Designing a nanobody against a bacterial GIY-YIG domain-containing protein

Target sequence: MWHVYILKTKNGKLYTGITKDLTRRMRQHNSGNGGRFTRAFGFKKLLYSEIQPTRSHALKRESQIKTWPRNKKLTLVSKSPHPRKNS

Starting nanobody (VHH) sequence: QVQLVETGGGLVQPGGSLRLSCTASGFNFEYSQMNWVRQAPGKGLEWLSGIYPGSDSTYYADSVKGRFTISRDNAKNTLYLQMNSLQPDDTAVYFCARYLGYVAGRPHDYWGQGTQVTVSS

Predicted starting complex, target first:
């Protein structure tokens, strides 16, 4: 099982990625070990995730999301389900 | 309250076709990841297809690619699965499922009660 995700940096930039282990990947980003992008701009928080059955599906979806303008990514984030929204 | 109600199951002969529907309420349907999953008698769960928010991109398991088509009508809050060229091995309970998000270190989802599809001569 693979995750496609969008995170926010401390200076407000959006980063799209994929991983098999979302908890570990967010920990890596938060400690400065997630790669050049979040090391340079600081990890702030995870904004969105979805599940893909294979790496190949996750890569295709990641590539698609990366072509979207910022406002389309933010619309996806704001309108996607939030587990605690109705509590 | 979130509700998912599957309909359209039944008995069909090999080679036949069937269209399943899943009527959704209580959430933003257009911006939810929705999936079809099945469970054959005495077997585990098998993911079949998913439809994704923002562009309605669709993906299929190899076992159903070319025979099944997922779609949705956001105005009717309804998810569909068109199943063609059905075979006895497609006999199962079919569920629609909504991905809820990643909480407490794991993914969570919500399922309907399912609809029975039986392919038999």
């Amino acid at each position: 099982m693979w995750h496609v995700y969008i995170l926010k940096t401390k200076n407000g930039k959006l980063y799209t990625g994929i991983t098999k282990d979302l908890t570990r990947r967010m920990r890596q980003h938060n400690s400065g070990n997630g790669g050049r992008f979040t090391r340079a701009f600081g990890f702030k928080k995870l904004l969105y995730s979805e599940i893909q059955p294979t790496r190949s599906h996750a890569l295709k979806r990641e590539s698609q999301i990366k072509t979207w303008p910022r406002n389309k990514k933010l619309t996806l984030v704001s309108k996607s389900p939030h587990p605690r929204k109705n509590s | 309250q979130v509700q998912l109600v599957e309909t359209g199951g039944g008995l069909v002969q090999p080679g036949g076709s069937l269209r399943l529907s899943c009527t959704a309420s209580g959430f933003n349907f257009e911006y939810s990841q929705m999936n079809w999953v099945r469970q054959a008698p005495g077997k585990g769960l098998e993911w079949l297809s998913g439809i994704y928010p923002g562009s309605d991109s669709t993906y299929y398991a190899d076992s159903v690619k070319g025979r099944f088509t997922i779609s949705r009508d956001n105005a009717k809050n309804t998810l569909y699965l068109q199943m063609n060229s059905l075979q006895p091995d497609d006999t199962a309970v079919y569920f629609c499922a909504r991905y809820l998000g990643y909480v407490a270190g794991r993914p969570h989802d919500y399922w309907g009660q399912g609809t029975q599809v039986t392919v038999s001569s």

The site on the target includes a strand from Tyr48 to Gln52, helical residues such as His57, Arg61, Gln64, Lys72 and Leu76, and a tail from Ser80 to Lys85. In the starting design, the binder's CDR1 loop lies against target Thr75, Leu76 and Lys79, CDR2 spans the strand and helices, and CDR3 reaches the strand, the tail and a patch around target Leu22.

All structures and binding outcomes here are computed predictions, and none is an experimental measurement. Each candidate is made from and compared with the working design, the best so far, which at first is the starting nanobody.

1. What does p.Gly54Val/p.Tyr59Gln do in the binder's CDR2? Prediction: it gives a poorer predicted binder. In the working design, the Gly54 backbone hydrogen-bonds to target Lys72, and Tyr59 rests against target Gln52 and His57. The candidate cannot be placed reliably on the target, so its contacts are unknown, and neither replacement can be blamed alone.

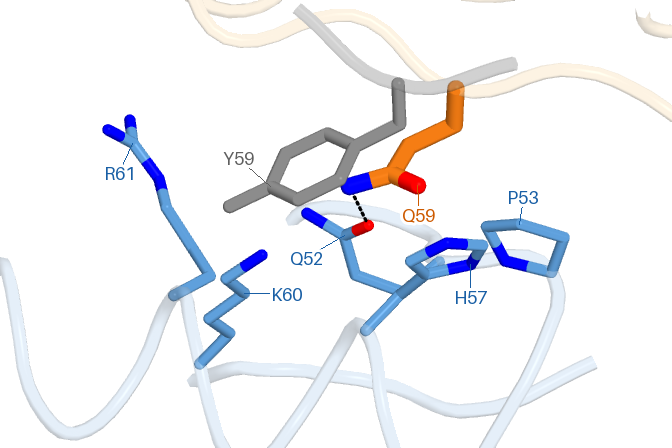
Binder p.Tyr59Gln, with the old side chain gray, the new one orange, and target residues including Gln52, Pro53 and His57 blue. The close-ups each come from a single predicted structure, whose polar contacts are dashed; only those that persist from model to model count as bonds in the text.

2. How does p.Tyr102Phe in CDR3 fare? Prediction: it is tolerated, with about the same modelled binding, and the working design keeps Tyr102. Losing the hydroxyl removes a hydrogen bond to target Thr23, but the ring still lies against target His3, Leu22 and Thr23, and binder Leu100 gains contact with target Pro83. That hydrogen bond appears dispensable.

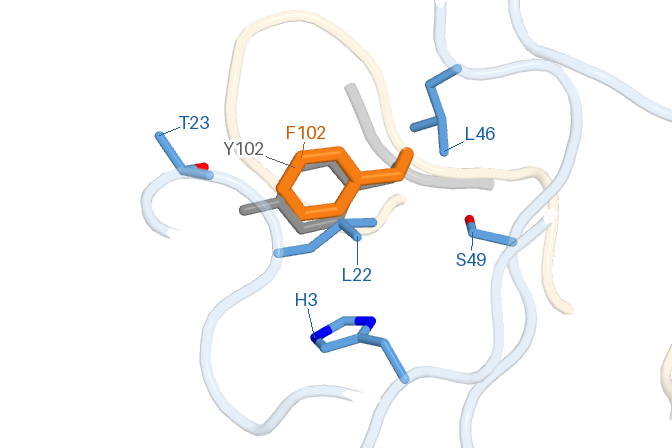
Binder p.Tyr102Phe beside target His3, Leu22 and Thr23.

3. What follows from p.Tyr31Arg/p.Ser55Thr, in CDR1 and CDR2? Prediction: the pair is expected to be very damaging. Tyr31 ordinarily sits against target Thr75, Leu76 and Lys79, while Ser55 hydrogen-bonds to target Arg61 and Gln64. No dependable complex emerges, and this candidate alone cannot separate the two effects.

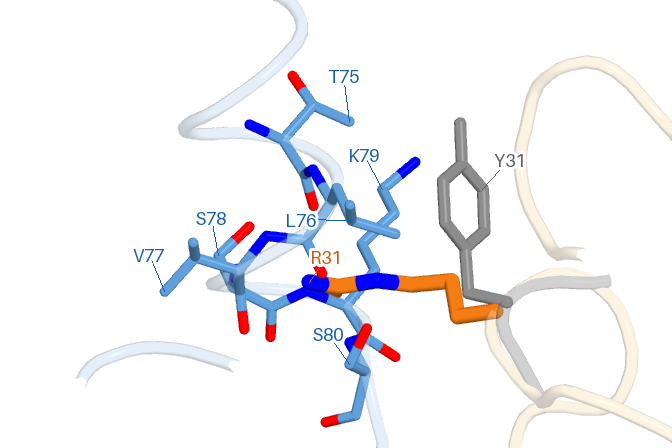
Binder p.Tyr31Arg, overlaid on the earlier design's pose, near target Thr75, Leu76 and Lys79.

4. What about p.Tyr31Arg by itself? Prediction: this is a far poorer predicted binder, again with no trustworthy placement. Arginine is thus enough to do the harm, which leaves the effect of Thr55 unknown. A flexible, positive side chain probably makes a poor substitute for a ring beside the target's nonpolar Leu76 and positive Lys79.

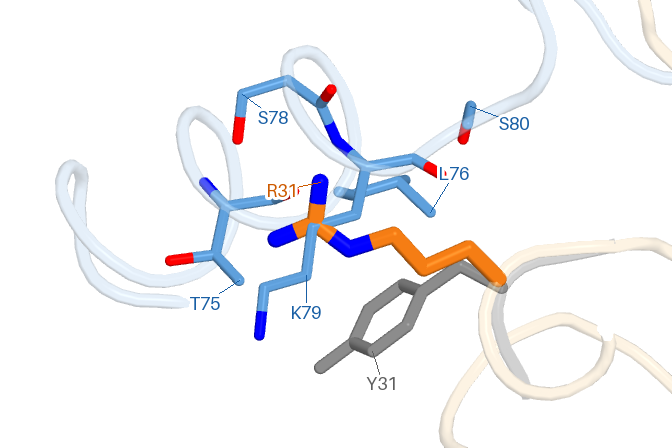
Binder p.Tyr31Arg alone, superimposed on the earlier pose, with target Thr75, Leu76, Lys79 and Ser80.

5. How does CDR1 respond to p.Asn28Thr/p.Ser32Ala? Prediction: the change is damaging to modelled binding. Binder Asn28 only grazes target Lys79, as Ser32 does target Pro81, yet the candidate's position on the target becomes uncertain. Such light contacts do not explain the loss.

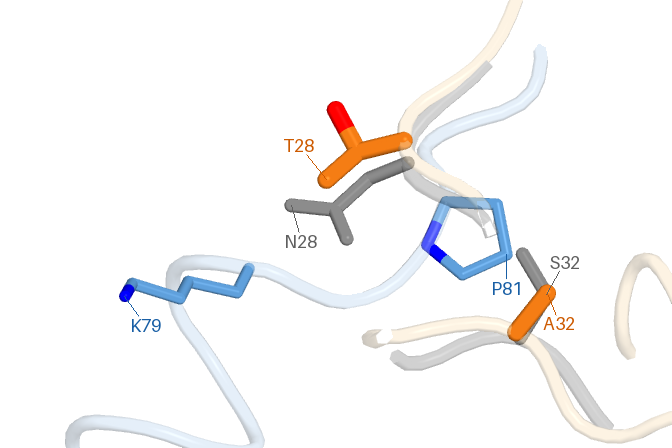
Binder p.Asn28Thr/p.Ser32Ala, laid onto the earlier pose, with target Lys79 and Pro81.

6. What comes of p.Tyr31Trp/p.Val103Leu, in CDR1 and CDR3? Prediction: the candidate is a better predicted binder and becomes the working design. Trp31 keeps the contacts with target Thr75, Leu76 and Lys79 and adds a hydrogen bond from its backbone to target Ser80. Where Val103 meets only target Pro83, Leu103 also reaches Arg84 and Lys85, and binder His108 now touches that proline too. The larger side chains plausibly cover more surface, though neither can be credited separately.

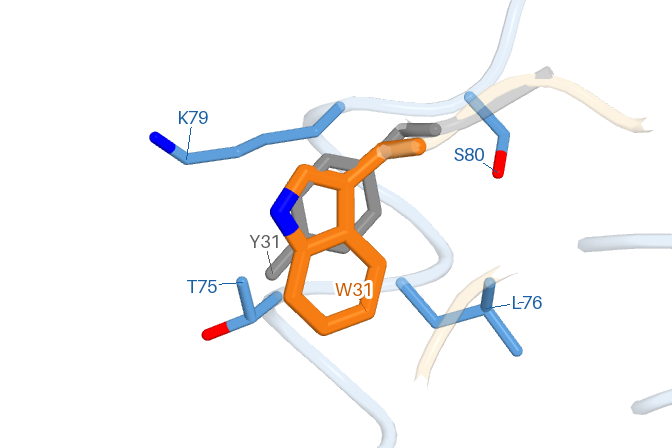
Binder p.Tyr31Trp among target Thr75, Leu76, Lys79 and Ser80.

7. What is the effect of p.Gly54Gln/p.Ser57Asp in CDR2? Prediction: it is severely damaging to computed binding. The replacements add a side chain where the binder's backbone bonds to target Lys72, and a negative charge where Ser57 bonds to target Gln64. Without a credible arrangement of the new complex, the cause could be either or both.

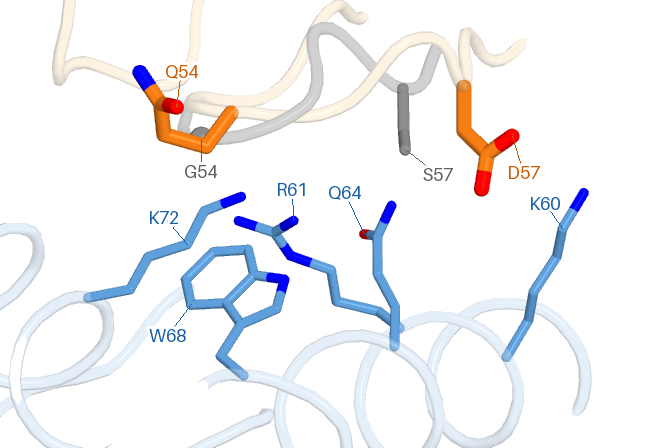
Binder p.Gly54Gln/p.Ser57Asp with target Arg61, Gln64, Trp68 and Lys72.

8. How does the single replacement p.Gly54Tyr turn out? Prediction: it makes a much poorer predicted binder. The candidate has no reliable placement, so the fate of the backbone bond to target Lys72 is unknown. Glycine fits tight spaces and allows backbone angles that other residues resist, and either property may matter here.

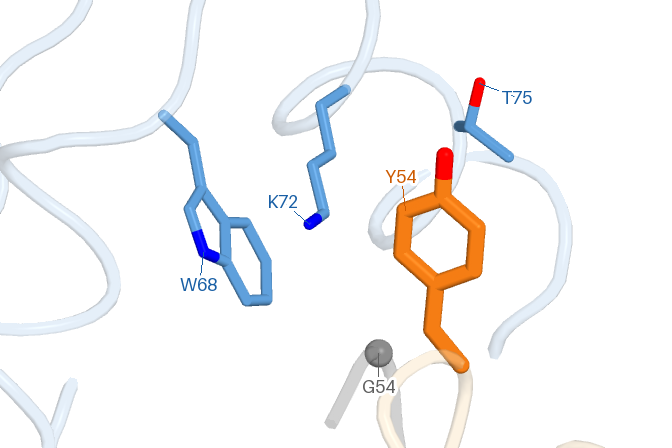
Binder p.Gly54Tyr near target Trp68, Lys72 and Thr75.

9. What happens with p.Tyr99His in CDR3? Prediction: the result is a poorer predicted binder. Tyr99 lies along target Ser49, Glu50 and Ile51 and hydrogen-bonds to Ser49, whereas histidine keeps only the Glu50 and Ile51 contacts. Binder Tyr102 also loses its bond to target Thr23, and binder Pro107 leaves target Ile51. The shorter ring seems to cover the strand less well.

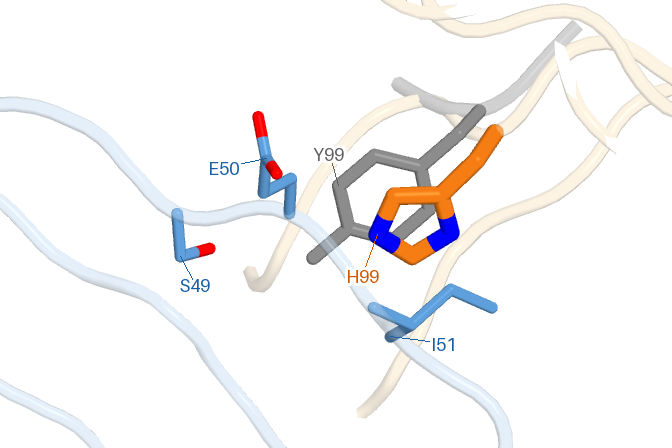
Binder p.Tyr99His alongside target Ser49, Glu50 and Ile51.

10. Where does p.Tyr59Val in CDR2 lead? Prediction: it is advantageous for modelled binding, and Val59 joins Trp31 and Leu103 in the working design. Valine touches target Pro53 and His57, just as tyrosine does in the preceding design, while binder His108 loses contact with target Pro83. A compact nonpolar group apparently suffices, but the contacts do not account for the gain.

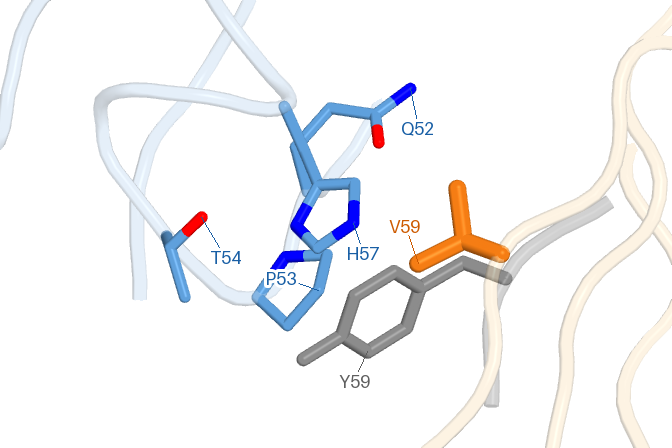
Binder p.Tyr59Val beside target Gln52, Pro53 and His57.

11. What does p.Ser32Gly/p.Gln33Thr do in CDR1? Prediction: it yields a far poorer predicted binder, with no convincing docked arrangement. Ser32 merely brushes target Pro81, but Gln33 hydrogen-bonds to the backbone of target Ile51. Threonine may be too short to make that bond, and glycine may loosen the loop, though neither is tested alone.

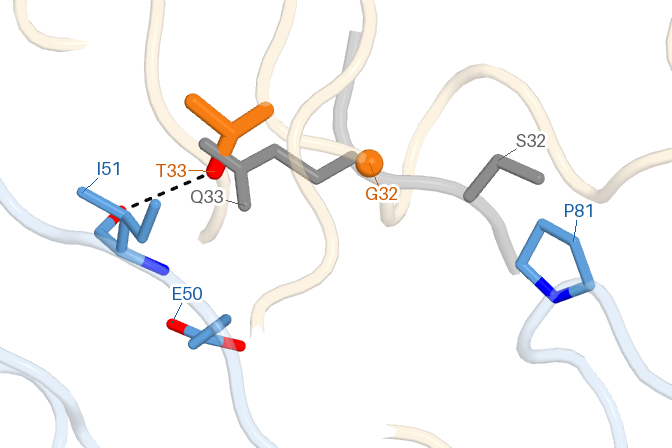
Binder p.Ser32Gly/p.Gln33Thr with target Glu50, Ile51 and Pro81.

12. How does p.Gly54Leu fare? Prediction: it is expected to be highly damaging. Leucine settles against target Trp68, Lys72 and Leu76, but the backbone bond to Lys72 disappears. Elsewhere, binder Asn28 and Tyr102 gain hydrogen bonds to the target's backbone, while binder Pro107 loses target Ile51. The new contacts do not compensate, suggesting that the loop geometry glycine permits matters more than added nonpolar surface.

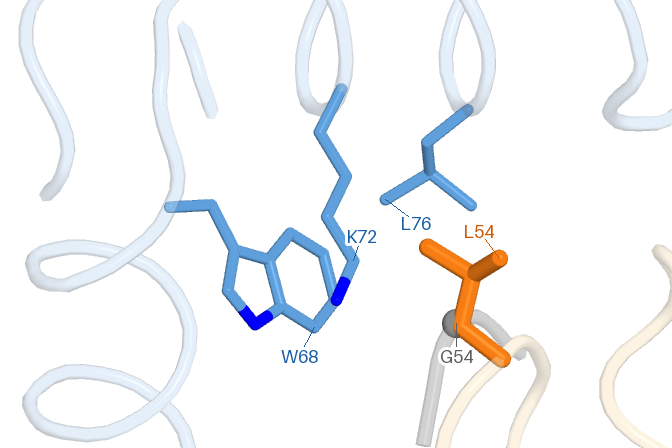
Binder p.Gly54Leu among target Trp68, Lys72 and Leu76.

13. What results from p.Pro53Leu/p.Ser57Asp in CDR2? Prediction: this is a much poorer predicted binder, and its position cannot be established. Binder Pro53 normally touches target Leu76 and bonds through its backbone to target Arg61, while Ser57 by now only skims target Arg61 and Gln64. Losing proline's rigidity could unsettle the loop, but the aspartate may also be responsible.

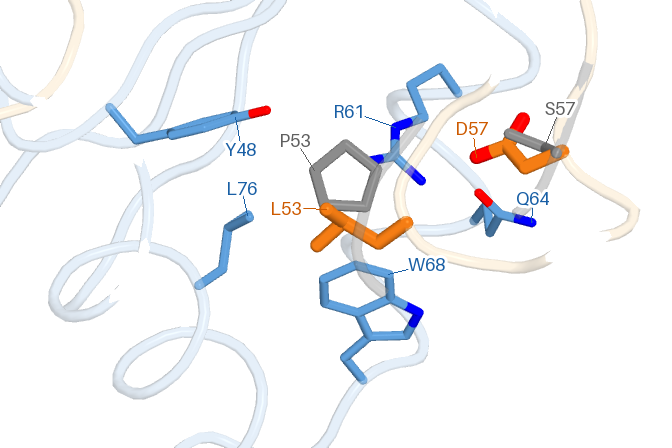
Binder p.Pro53Leu/p.Ser57Asp, overlaid on the earlier pose, near target Arg61, Gln64 and Leu76.

14. What happens when p.Gly54Tyr/p.Ser57Asp are combined? Prediction: the pair is very damaging to computed binding. No reliable complex shows what becomes of the Gly54 bond to target Lys72 or the light Ser57 contacts. Tyr54 alone does similar harm in an earlier working design, and aspartate offers no rescue despite the positive target Arg61 nearby.

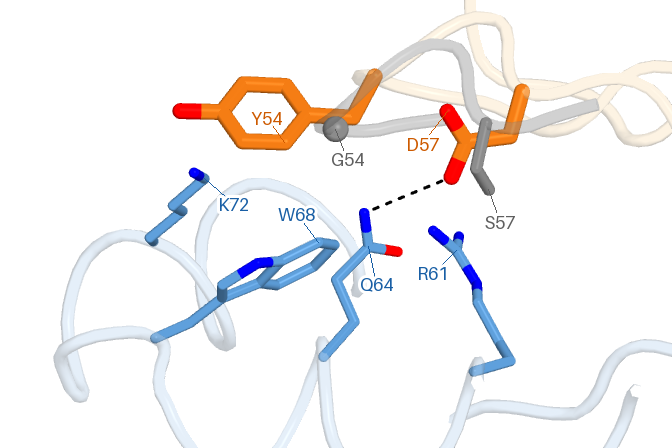
Binder p.Gly54Tyr/p.Ser57Asp with target Arg61, Gln64, Trp68 and Lys72.

15. How does CDR2 respond to p.Tyr52Gln? Prediction: the candidate is a far poorer predicted binder. Tyr52 lies against target Glu50 and Gln52 and hydrogen-bonds to the backbone of target Ile51. The new glutamine instead bonds to target Gln52 and touches target Arg61. Binder Ser55 loses its bonds to target Arg61 and Gln64, and binder Val59 leaves target Pro53, so the tyrosine may help seat the whole loop.

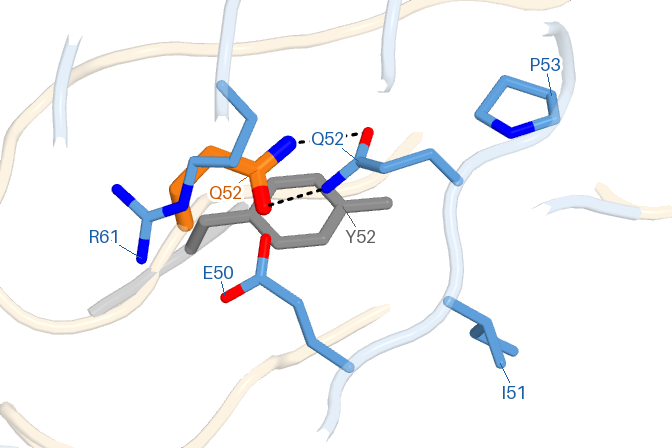
Binder p.Tyr52Gln beside target Glu50, Ile51, Gln52 and Arg61.

16. What about a nonpolar side chain there, p.Tyr52Leu? Prediction: it is strongly damaging to modelled binding. Leucine touches target Arg61 in place of the strand, and binder Pro53 and Gly54 lose their backbone bonds to target Arg61 and Lys72. Gains elsewhere, such as binder Leu100 against target Pro83, do not make up the difference. Hydrophobic character alone appears insufficient.

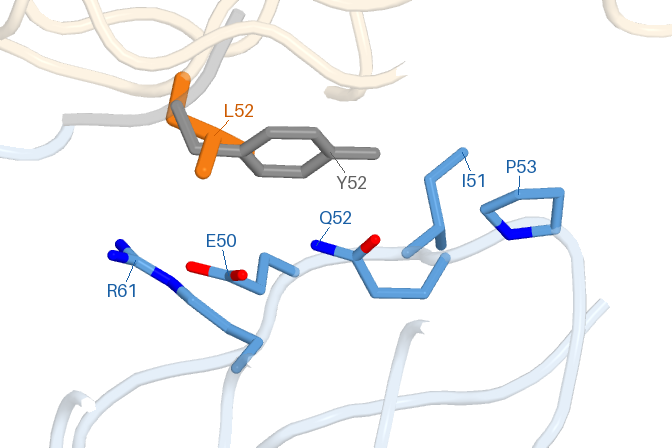
Binder p.Tyr52Leu near target Glu50, Ile51, Gln52 and Arg61.

17. What is the effect of p.Ser55Trp/p.Arg98Tyr, in CDR2 and CDR3? Prediction: it produces a much poorer predicted binder. Trp55 trades serine's bonds to target Arg61 and Gln64 for contact with target Trp68 and Lys72, while Tyr98 meets target Pro81 as arginine does. Binder Leu100 gains contacts with the target's tail, but Gly54 loses its bond to target Lys72. The lost bonds cast suspicion on tryptophan, although its effect is not isolated.

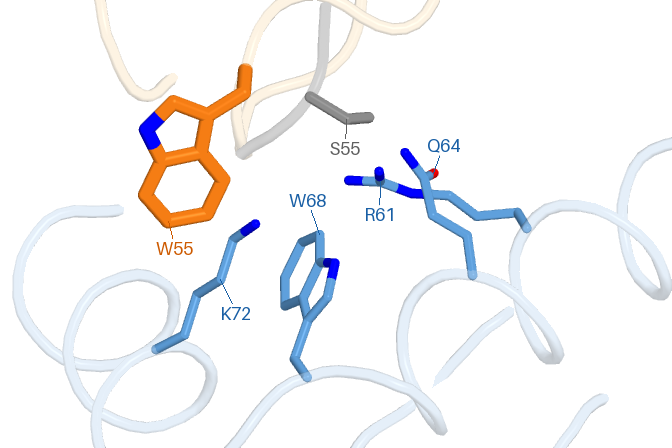
Binder p.Ser55Trp among target Arg61, Gln64, Trp68 and Lys72.

18. What does p.Tyr52Pro do? Prediction: it is expected to be severely damaging. Proline touches target Arg61 and makes none of tyrosine's strand contacts. The bonds from binder Gly54 to target Lys72 and from binder Ser55 to target Arg61 also vanish. Like glutamine and leucine, proline probably lacks the reach and shape to engage the strand as tyrosine does.

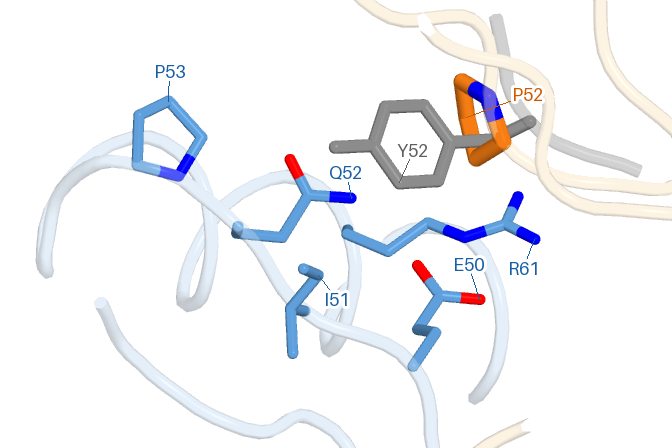
Binder p.Tyr52Pro with target Glu50, Ile51, Gln52 and Arg61.

The best design overall is candidate 10, which carries p.Tyr31Trp/p.Tyr59Val/p.Val103Leu. It is a far better predicted binder than the starting nanobody, and its interface is modelled with moderate confidence.

Final sequence: QVQLVETGGGLVQPGGSLRLSCTASGFNFEWSQMNWVRQAPGKGLEWLSGIYPGSDSTVYADSVKGRFTISRDNAKNTLYLQMNSLQPDDTAVYFCARYLGYLAGRPHDYWGQGTQVTVSS

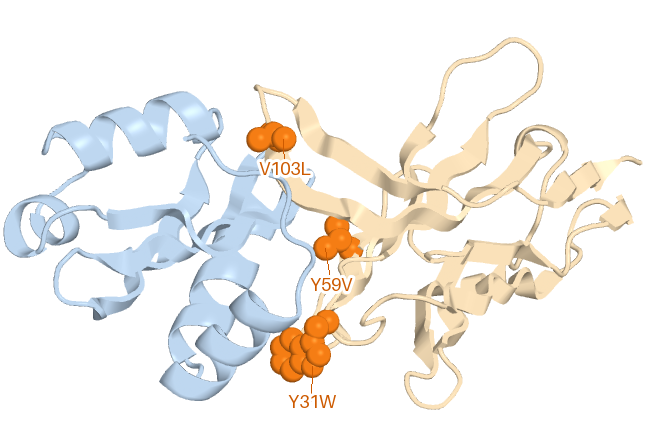
The whole final complex, with the target pale blue, the binder pale orange, and the side chains that differ from the start as orange spheres.

What does this target want from a binder? Along its strand, the predictions favor binder Tyr52 and Gln33, both hydrogen-bonded to the backbone of target Ile51, with Tyr99 lying alongside. The two tyrosines have the firmest support, since each is tested alone. Against the helices, they favor a compact CDR2 of Pro53, Gly54 and Ser55, which bonds to target Arg61, Gln64 and Lys72.

Around this core, the predictions favor a large aromatic residue at binder position 31, against target Thr75, Leu76 and Lys79, and leucine at 103, against the tail, although Trp31 and Leu103 are supported only as a pair. A small nonpolar valine suits position 59, and the ring at 102 serves with or without its hydroxyl.

The predictions argue against arginine at binder position 31, histidine at 99, bulky side chains at 54 and giving up tyrosine at 52. Aspartate at 57 and tryptophan at 55 warrant caution, but appear only in combinations. In these models, new packing does not repay the loss of CDR2's hydrogen bonds to the target's Ile51 and Lys72.